The target was bacterial holo-[acyl-carrier-protein] synthase, with the sequence: MVGIDIVDISRIGDVVKKYGDKFLSRVFTQQELEYAGKKRRMYESLAGRFAAKEAFIKAYGKRVGWREIEIIQRGGKPSIQCRGRLYEDVSISHERAYAVAVVMIGKGE

The starting binder was a nanobody (VHH), with the sequence: EVQLVESGGGVVQPGGSLRLSCVASRITSKITVGAWYRQTPGNQRDWLATILGKTVTVYADSVKGRFTVSRDNAKNTVYLQMNSLRPEDTALYYCRDADGDYWGQGTLVTVSS

Here is the predicted structure of the unmutated complex.
Amino acid sequence: MVGIDIVDISRIGDVVKKYGDKFLSRVFTQQELEYAGKKRRMYESLAGRFAAKEAFIKAYGKRVGWREIEIIQRGGKPSIQCRGRLYEDVSISHERAYAVAVVMIGKGE
Amino acid sequence: EVQLVESGGGVVQPGGSLRLSCVASRITSKITVGAWYRQTPGNQRDWLATILGKTVTVYADSVKGRFTVSRDNAKNTVYLQMNSLRPEDTALYYCRDADGDYWGQGTLVTVSS
């Protein structure tokens, strides 16, 4: 299954300004917040992770919570950890105002 | 135009504490994402800590357990509480609002006997 999602980076910024801790703690793991918080373009990083979670949900096809999906960065390449499994067919890209993510999950998984 | 102003720097002995403050110069500008950096001569600015939202905080490994970032939204101020200071903490400390990429002019911290 293939999931794709595109996220308006400025909208992520607006949601953070409006909802703050409620949004941040509901959607992201502490590790994801640590990664994004040190980035010069923090909202791009948050938007990319949000897009990756949405793309994973579309590809996964099962009920899953936001914080059960964790984007892990290793050597500059993203992966997703969910319910004890590692999914490596993940790509995240940014272009000015948007973040886009693609997730591919093998059939039968 | 938004200008961030750091304050609270000074000279302190090793093991001591300082509290830095960062405030936006315009009354209508809020610091959305407060971050602290430090810089020694000839080096790039090193990230130390970020506060996202009200209480969501993240720290560089070098300062975890010793530094605490916080904010007071009523005063539009972001703080850095620095404890157990070491000579290697001597630097110019900068505040940044990551939302608009605004920087202050810095406040000097010297940790020396």

The site comprised helical target residues from Val16 to Leu46, together with the loop residues Gly20, Lys39 and Arg40. The binder's CDR2 hydrogen-bonded to target Asp21, Gln30 and the backbone of Gly37, and lay against Leu24, Leu33 and Met42. CDR1 touched target Lys17, Met42 and Tyr43, while binder Lys64, Asp99 and Asp101 formed salt bridges with target Glu34, Lys17 and Arg40, respectively. Residues are numbered sequentially along each chain, without an antibody numbering scheme.

All structures were predicted, and every verdict on binding was computed from them rather than measured. Each candidate was made from, and compared with, the best design so far, called the parent.

Under K54N and V58L, predicted binding to the target was worse. Binder Asn54 kept the backbone hydrogen bond to target Asp21. Leu58 still met target Glu34 and Gly37 but lost Leu33, and binder Val56 came away from target Asp21 and Leu24. Leucine may have unsettled this stretch of CDR2, although the two mutations were not tested apart.

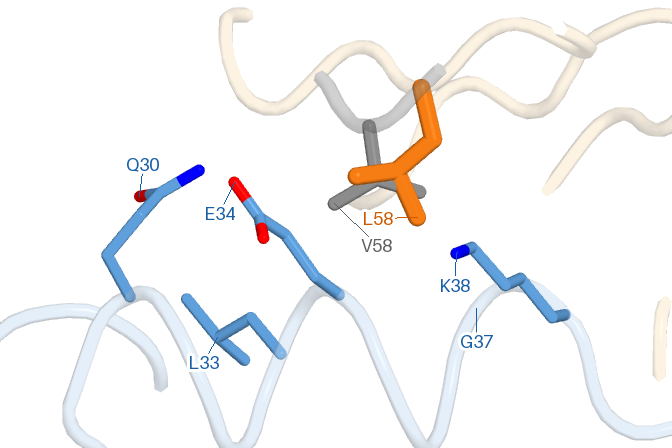
V58L is shown with the old side chain in gray, the new one in orange, and target residues including Leu33, Glu34 and Gly37 in blue. In every panel, a dashed line is a polar contact in that particular model; a bond that most other predictions lack is treated as absent in the text.

Engineered into the parent, V58F and D101W left modelled binding about the same. Binder Phe58 retained valine's partners, while Trp101 in CDR3 exchanged the salt bridge to target Arg40 for contact with Arg41. The pose shifted, so that CDR1 lost contacts and binder Ala98 gained them with target Met42 and Tyr43. The gains and losses may have balanced.

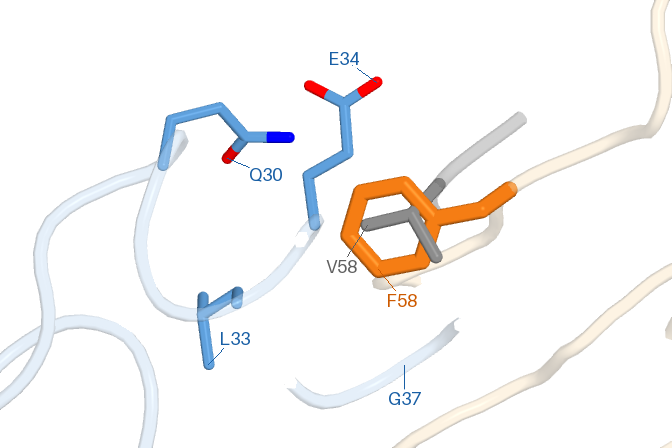
V58F is shown beside target Gln30, Leu33, Glu34 and Gly37.

On this prediction, T32D would make binding little different. In CDR1, Asp32 stayed against target Lys17 and added a hydrogen bond to Tyr43, but formed no salt bridge despite its charge. Binder Val33 and Leu52 lost contacts around target Met42 as Thr50 and Ala98 picked others up, suggesting a rearrangement with no net benefit.

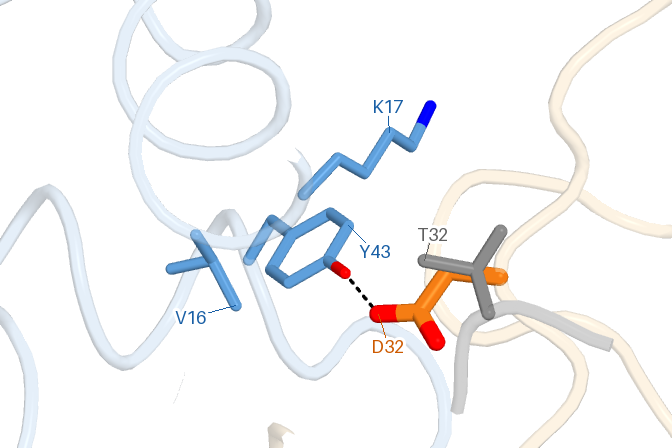
T32D is shown with target Val16, Lys17 and Tyr43.

Judged against the parent, the candidate carrying L52Y and D101T had a predicted hold that was neither clearly firmer nor looser. In CDR2, Leu52 had rested on target Met42, whereas Tyr52 reached Leu24, Leu33, Gly37 and Leu46 and hydrogen-bonded to the backbone of Leu33 and Gly37. Meanwhile binder Thr101 only grazed target Arg40, and binder Asp99 lost its bridge to target Lys17. A better fit in CDR2 may have been offset by the lost charge pairs.

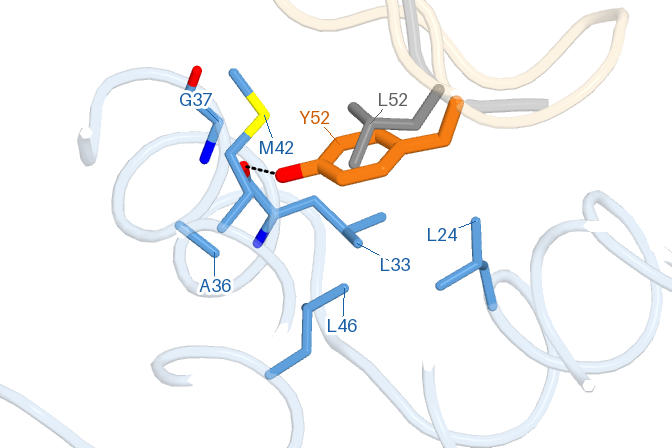
L52Y is shown among target Leu24, Leu33, Gly37, Met42 and Leu46.

Under G53D, K54V, T55V and D99A, computed binding was far worse. The binder could no longer be placed reliably, so only the old contacts offer clues. Val55 lacked the hydroxyl that had bonded to target Asp21, Asp53 put a negative charge near that same carboxylate, and Ala99 could not pair with target Lys17. Any of these could have contributed.

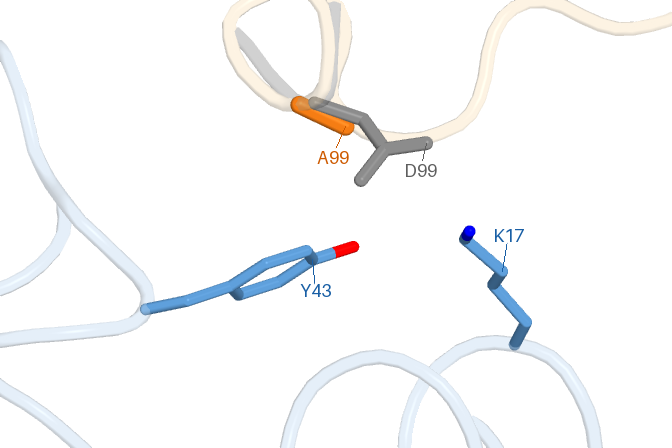
D99A is shown near target Lys17 and Tyr43, with the candidate laid onto the parent's pose.

Introduced into the parent, the K54R mutation essentially preserved predicted binding. Binder Arg54 made the same backbone hydrogen bond to target Asp21 as lysine had. Since the bond came from the main chain and the charge was conserved, the target probably saw little difference.

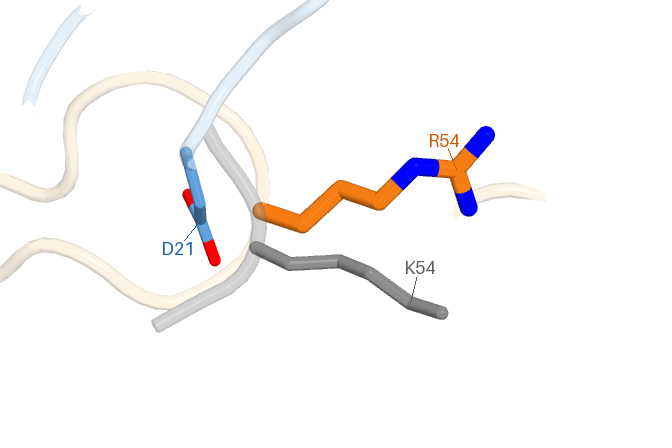
K54R is shown next to target Asp21.

On this prediction, T50I would make binding far weaker. Binder Thr50, in CDR2, had sat against target Gly37 and hydrogen-bonded to its backbone, and with isoleucine no dependable pose emerged. Glycine leaves a helix backbone open to close approach by a small polar group. Isoleucine removed the hydroxyl and added bulk, either of which might have spoiled that approach.

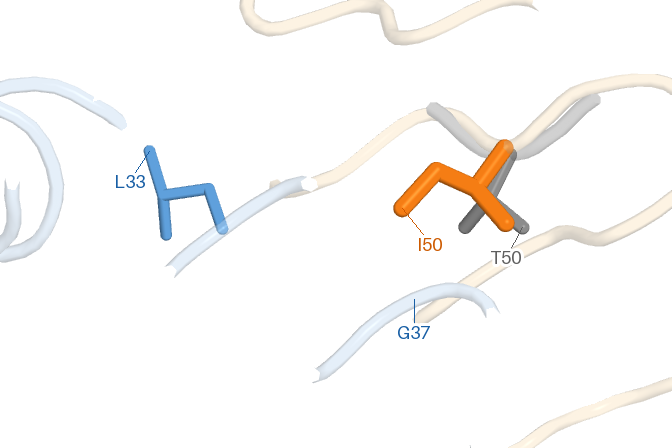
T50I is shown with target Leu33 and Gly37.

Judged against the parent, the L52T candidate's modelled hold on the target was looser. Binder Thr52 kept contact with target Met42 and even gained contact and a hydrogen bond with Tyr43, so the contacts do not readily explain the decline. A smaller, more polar side chain may have covered this hydrophobic surface less well.

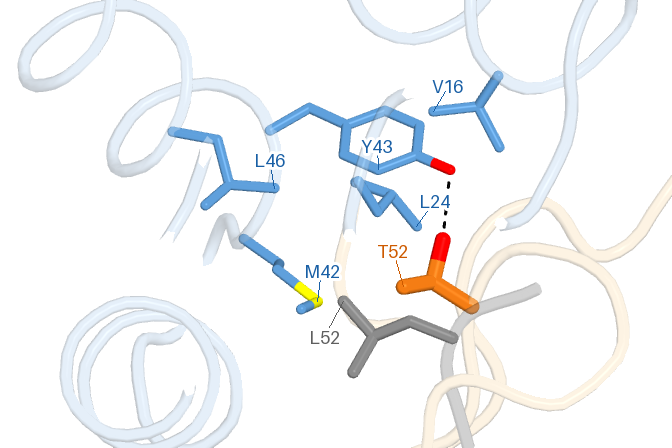
L52T is shown among target Val16, Leu24, Met42, Tyr43 and Leu46.

Under D101E, predicted binding was largely unaffected. Binder Glu101 made a backbone hydrogen bond to target Arg40 in place of the salt bridge, and binder Arg96 lost its hold on that arginine. Either the Arg40 contacts were worth little, or new contacts around target Met42 and Tyr43 compensated.

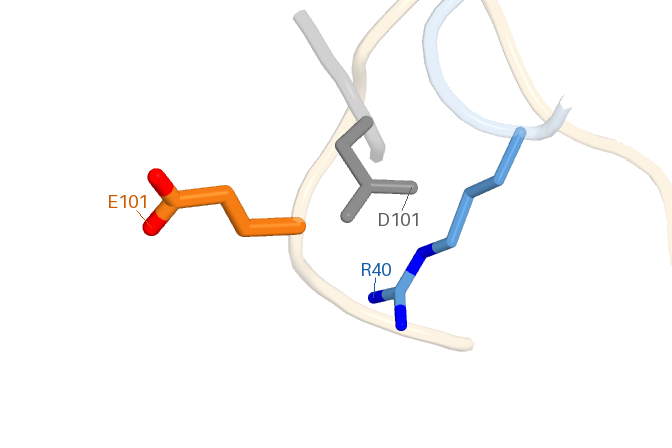
D101E is shown beside target Arg40, with the parent laid onto the candidate's pose.

Engineered together into the parent, K54R, T55S, D99N and D101N loosened computed binding. Binder Arg54 and Ser55 maintained the hydrogen bonds to target Asp21, but the neutral amides at 99 and 101 gave up the salt bridges to target Lys17 and Arg40. Lost charge complementarity is a plausible cause, though the missing methyl group at binder position 55 cannot be excluded.

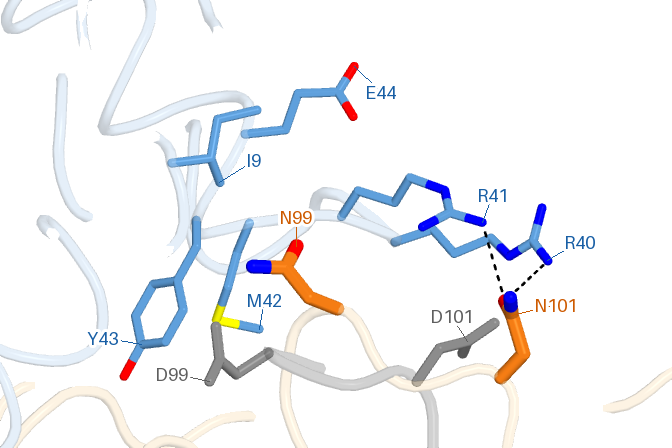
D99N and D101N are shown near target Arg40, Arg41, Met42 and Tyr43, with the parent laid onto the candidate's pose.

On this prediction, T55D with D101K would make binding weaker. Binder Asp55 kept its backbone bond to target Asp21 but replaced a hydrogen-bonding hydroxyl with a like charge. Lys101 found no lasting partner, and the CDR3 salt bridges to target Arg40 and Lys17 disappeared. Both mutations appear to have opposed the local charge of the target.

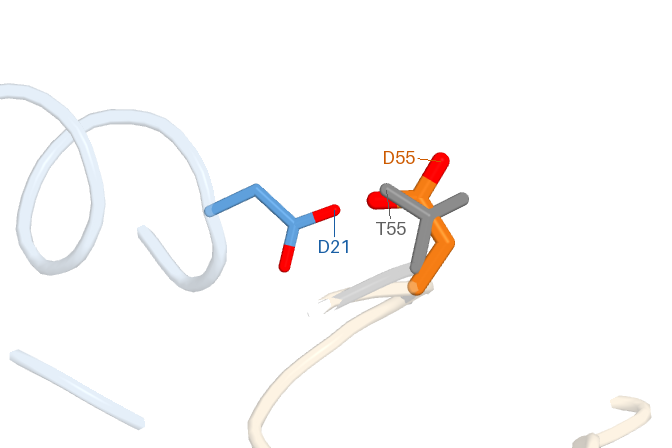
T55D is shown next to target Asp21.

Set against the parent, the candidate with V33L, G53N, K54Y and D101E had a looser predicted hold. Binder Leu33 kept valine's partners, and Asn53 settled against target Gly20 and Asp21. However, binder Tyr54 lost the backbone bond to Asp21, and the bridge from binder Asp99 to target Lys17 broke. Since D101E alone had been tolerated, the cost probably lay in the other mutations or their combination.

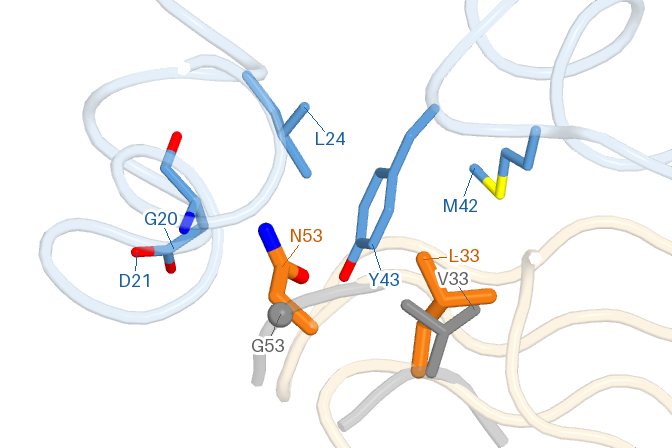
G53N and V33L are shown with target Gly20, Asp21, Leu24, Met42 and Tyr43.

Under L52D, modelled binding was far worse. No convincing complex was obtained. Binder Leu52 had lain against target Met42 in largely nonpolar surroundings, where a carboxylate would probably have to shed water without finding a compensating partner.

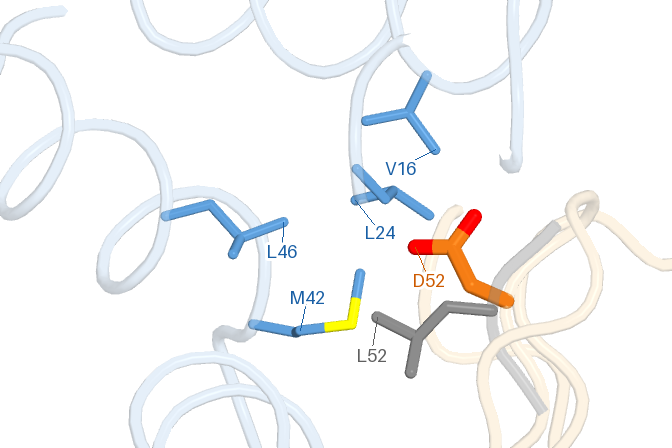
L52D is shown near target Val16, Leu24, Met42 and Leu46, with the candidate laid onto the parent's pose.

Engineered into the parent, which was still the starting design, V56T tightened predicted binding. Binder Val56 had simply rested against target Asp21 and Leu24. Threonine, almost identical in shape, kept the Leu24 contact and hydrogen-bonded to Asp21 through both side chain and backbone. With a methyl and a hydroxyl, it seems well matched to a boundary between nonpolar and charged surface. This candidate became the parent.

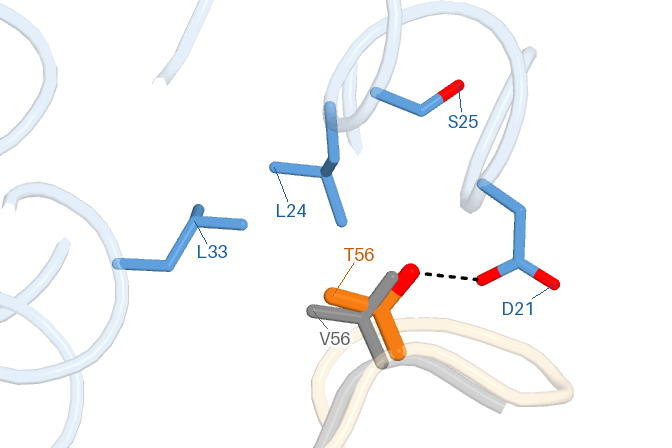
V56T is shown with target Asp21, Leu24, Ser25 and Leu33.

On this prediction, T28D, T32I, L52Y and A98K together would make binding stronger. Binder Tyr52 kept contact with target Met42, extended to Leu24, Leu33 and Gly37, and hydrogen-bonded to the backbone of the latter two. In CDR3, where Ala98 had lacked a steady partner, Lys98 lay along target Met42 and bonded to the backbone of Gly37 and Lys39. Carbonyls near the end of a helix are natural partners for a lysine amino group.

Binder Ile32 touched target Lys17 as threonine had, and Asp28 made no stable contact. Tyr52 and Lys98 were thus the likeliest contributors, though neither was isolated, and L52Y had brought no net gain alongside D101T. The improvement came even though binder Asp61 now lay near the like charge of target Glu34. All four mutations were carried forward.

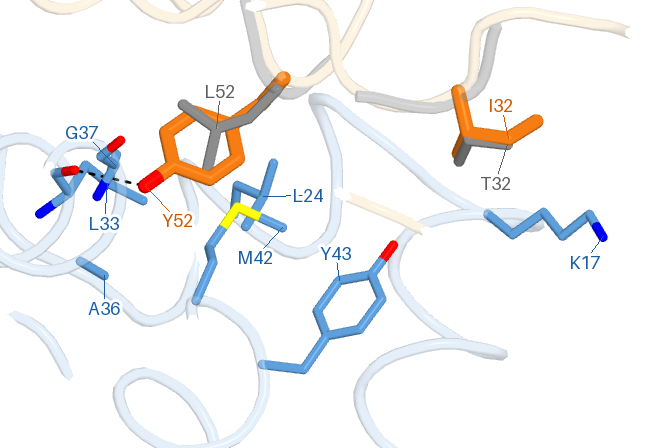
L52Y and T32I are shown among target Lys17, Leu24, Leu33, Gly37 and Met42.

Judged against this new parent, the candidate with D28T, G34A, G53V and T55V had a looser computed hold. Binder positions 28 and 34 had no regular target contact before or after, and Val53 gained contact with target Gly20. Val55 still touched target Asp21 but lost both backbone and side-chain hydrogen bonds to it. That loss is the most evident explanation, although the other mutations may have shared in the result.

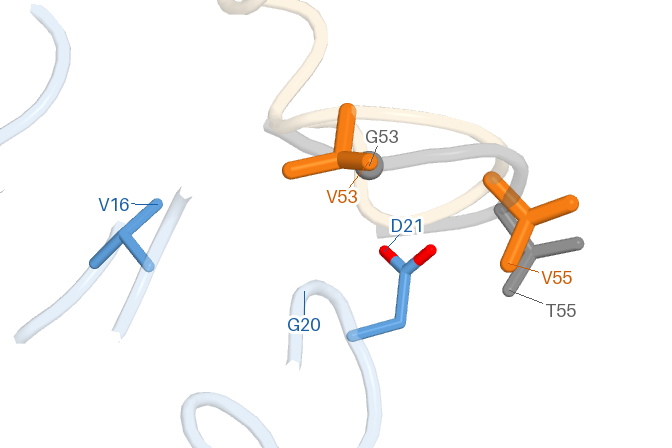
G53V and T55V are shown with target Val16, Gly20 and Asp21.

Under V58I, predicted binding was far worse. Binder Ile58 kept target Leu33 and Glu34 and also reached Gly37, while binder Thr50 no longer nestled against that glycine. The extra carbon may have crowded the threonine, but these small changes hardly account for so large a decline. Nor can size alone, since phenylalanine had been tolerated here in an earlier candidate with a shifted pose.

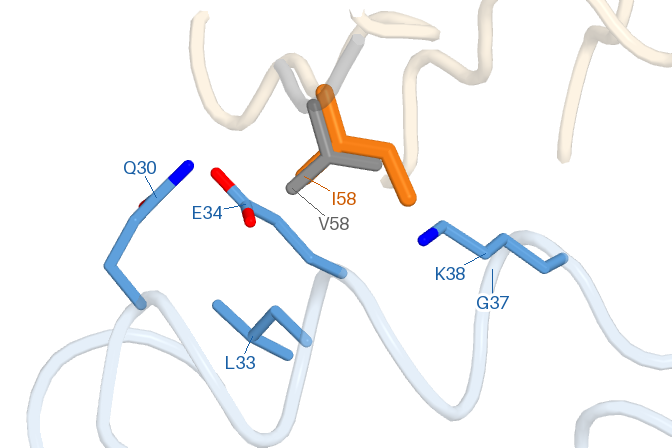
V58I is shown beside target Gln30, Leu33, Glu34, Gly37 and Lys38.

Built into the parent, S29Y and G53A tightened modelled binding. Binder Gly53 had only brushed target Asp21, whereas Ala53 sat against Gly20. Tyr29, like the serine before it, had no consistent target contact. Alanine may have filled a small gap or stiffened CDR2, though an indirect effect of Tyr29 remains possible. Asparagine and valine had also reached target Gly20, but in candidates that lost hydrogen bonds to Asp21. Both mutations were kept.

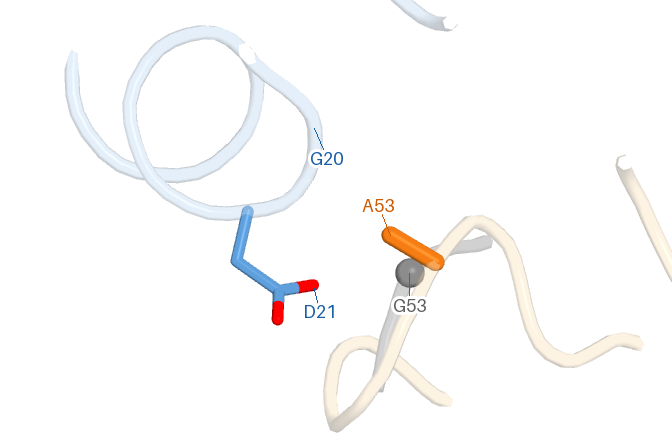
G53A is shown with target Gly20 and Asp21.

On this prediction, Y52K would make binding far weaker. The candidate had no trustworthy placement on the target, and the parent was retained. Lysine probably could not reproduce the fit of the tyrosine ring among target Leu24, Leu33 and Met42, and it brought a charge to a position where aspartate had also fared badly.

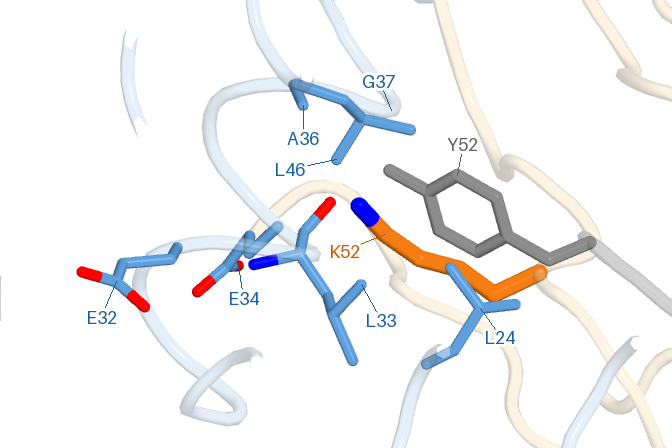
Y52K is shown near target Leu24, Leu33, Gly37 and Leu46, with the candidate laid onto the parent's pose.

The best design overall carried T28D, S29Y, T32I, L52Y, G53A, V56T and A98K. It had a confidently modelled interface and was predicted to bind far better than the starting nanobody. Its sequence was: EVQLVESGGGVVQPGGSLRLSCVASRIDYKIIVGAWYRQTPGNQRDWLATIYAKTTTVYADSVKGRFTVSRDNAKNTVYLQMNSLRPEDTALYYCRDKDGDYWGQGTLVTVSS

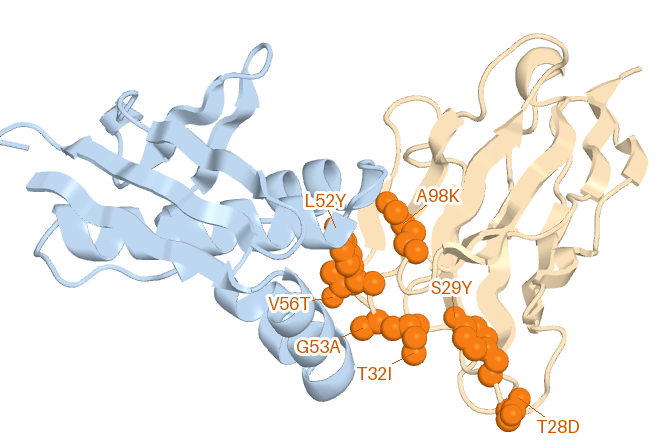
The whole final complex is shown with the target in pale blue, the binder in pale orange, and side chains that differ from the start as orange spheres.

Against this target, the predictions favored an interface carried mainly by CDR2. Target Asp21 was best met by the backbone of binder residues 54 to 56 and by threonine hydroxyls at 55 and 56, the latter supported by a mutation made alone. The exposed backbone around target Gly37 suited hydrogen-bond donors, supplied by binder Trp47, Thr50, Tyr52 and Lys98, while the Tyr52 ring covered the adjoining hydrophobic patch. The favored design also had a small alanine at 53 and valine at 58, and kept the salt bridges from binder Lys64 and Asp99 to target Glu34 and Lys17. Binder positions 32 and 101 appeared more permissive.

The predictions disfavored a charge of either sign or a small polar residue at binder position 52, and isoleucine at 50 or 58. Less certainly, because the mutations came in groups, they also disfavored replacing Thr55, placing acidic side chains beside target Asp21, and neutralizing binder Asp99 and Asp101 together.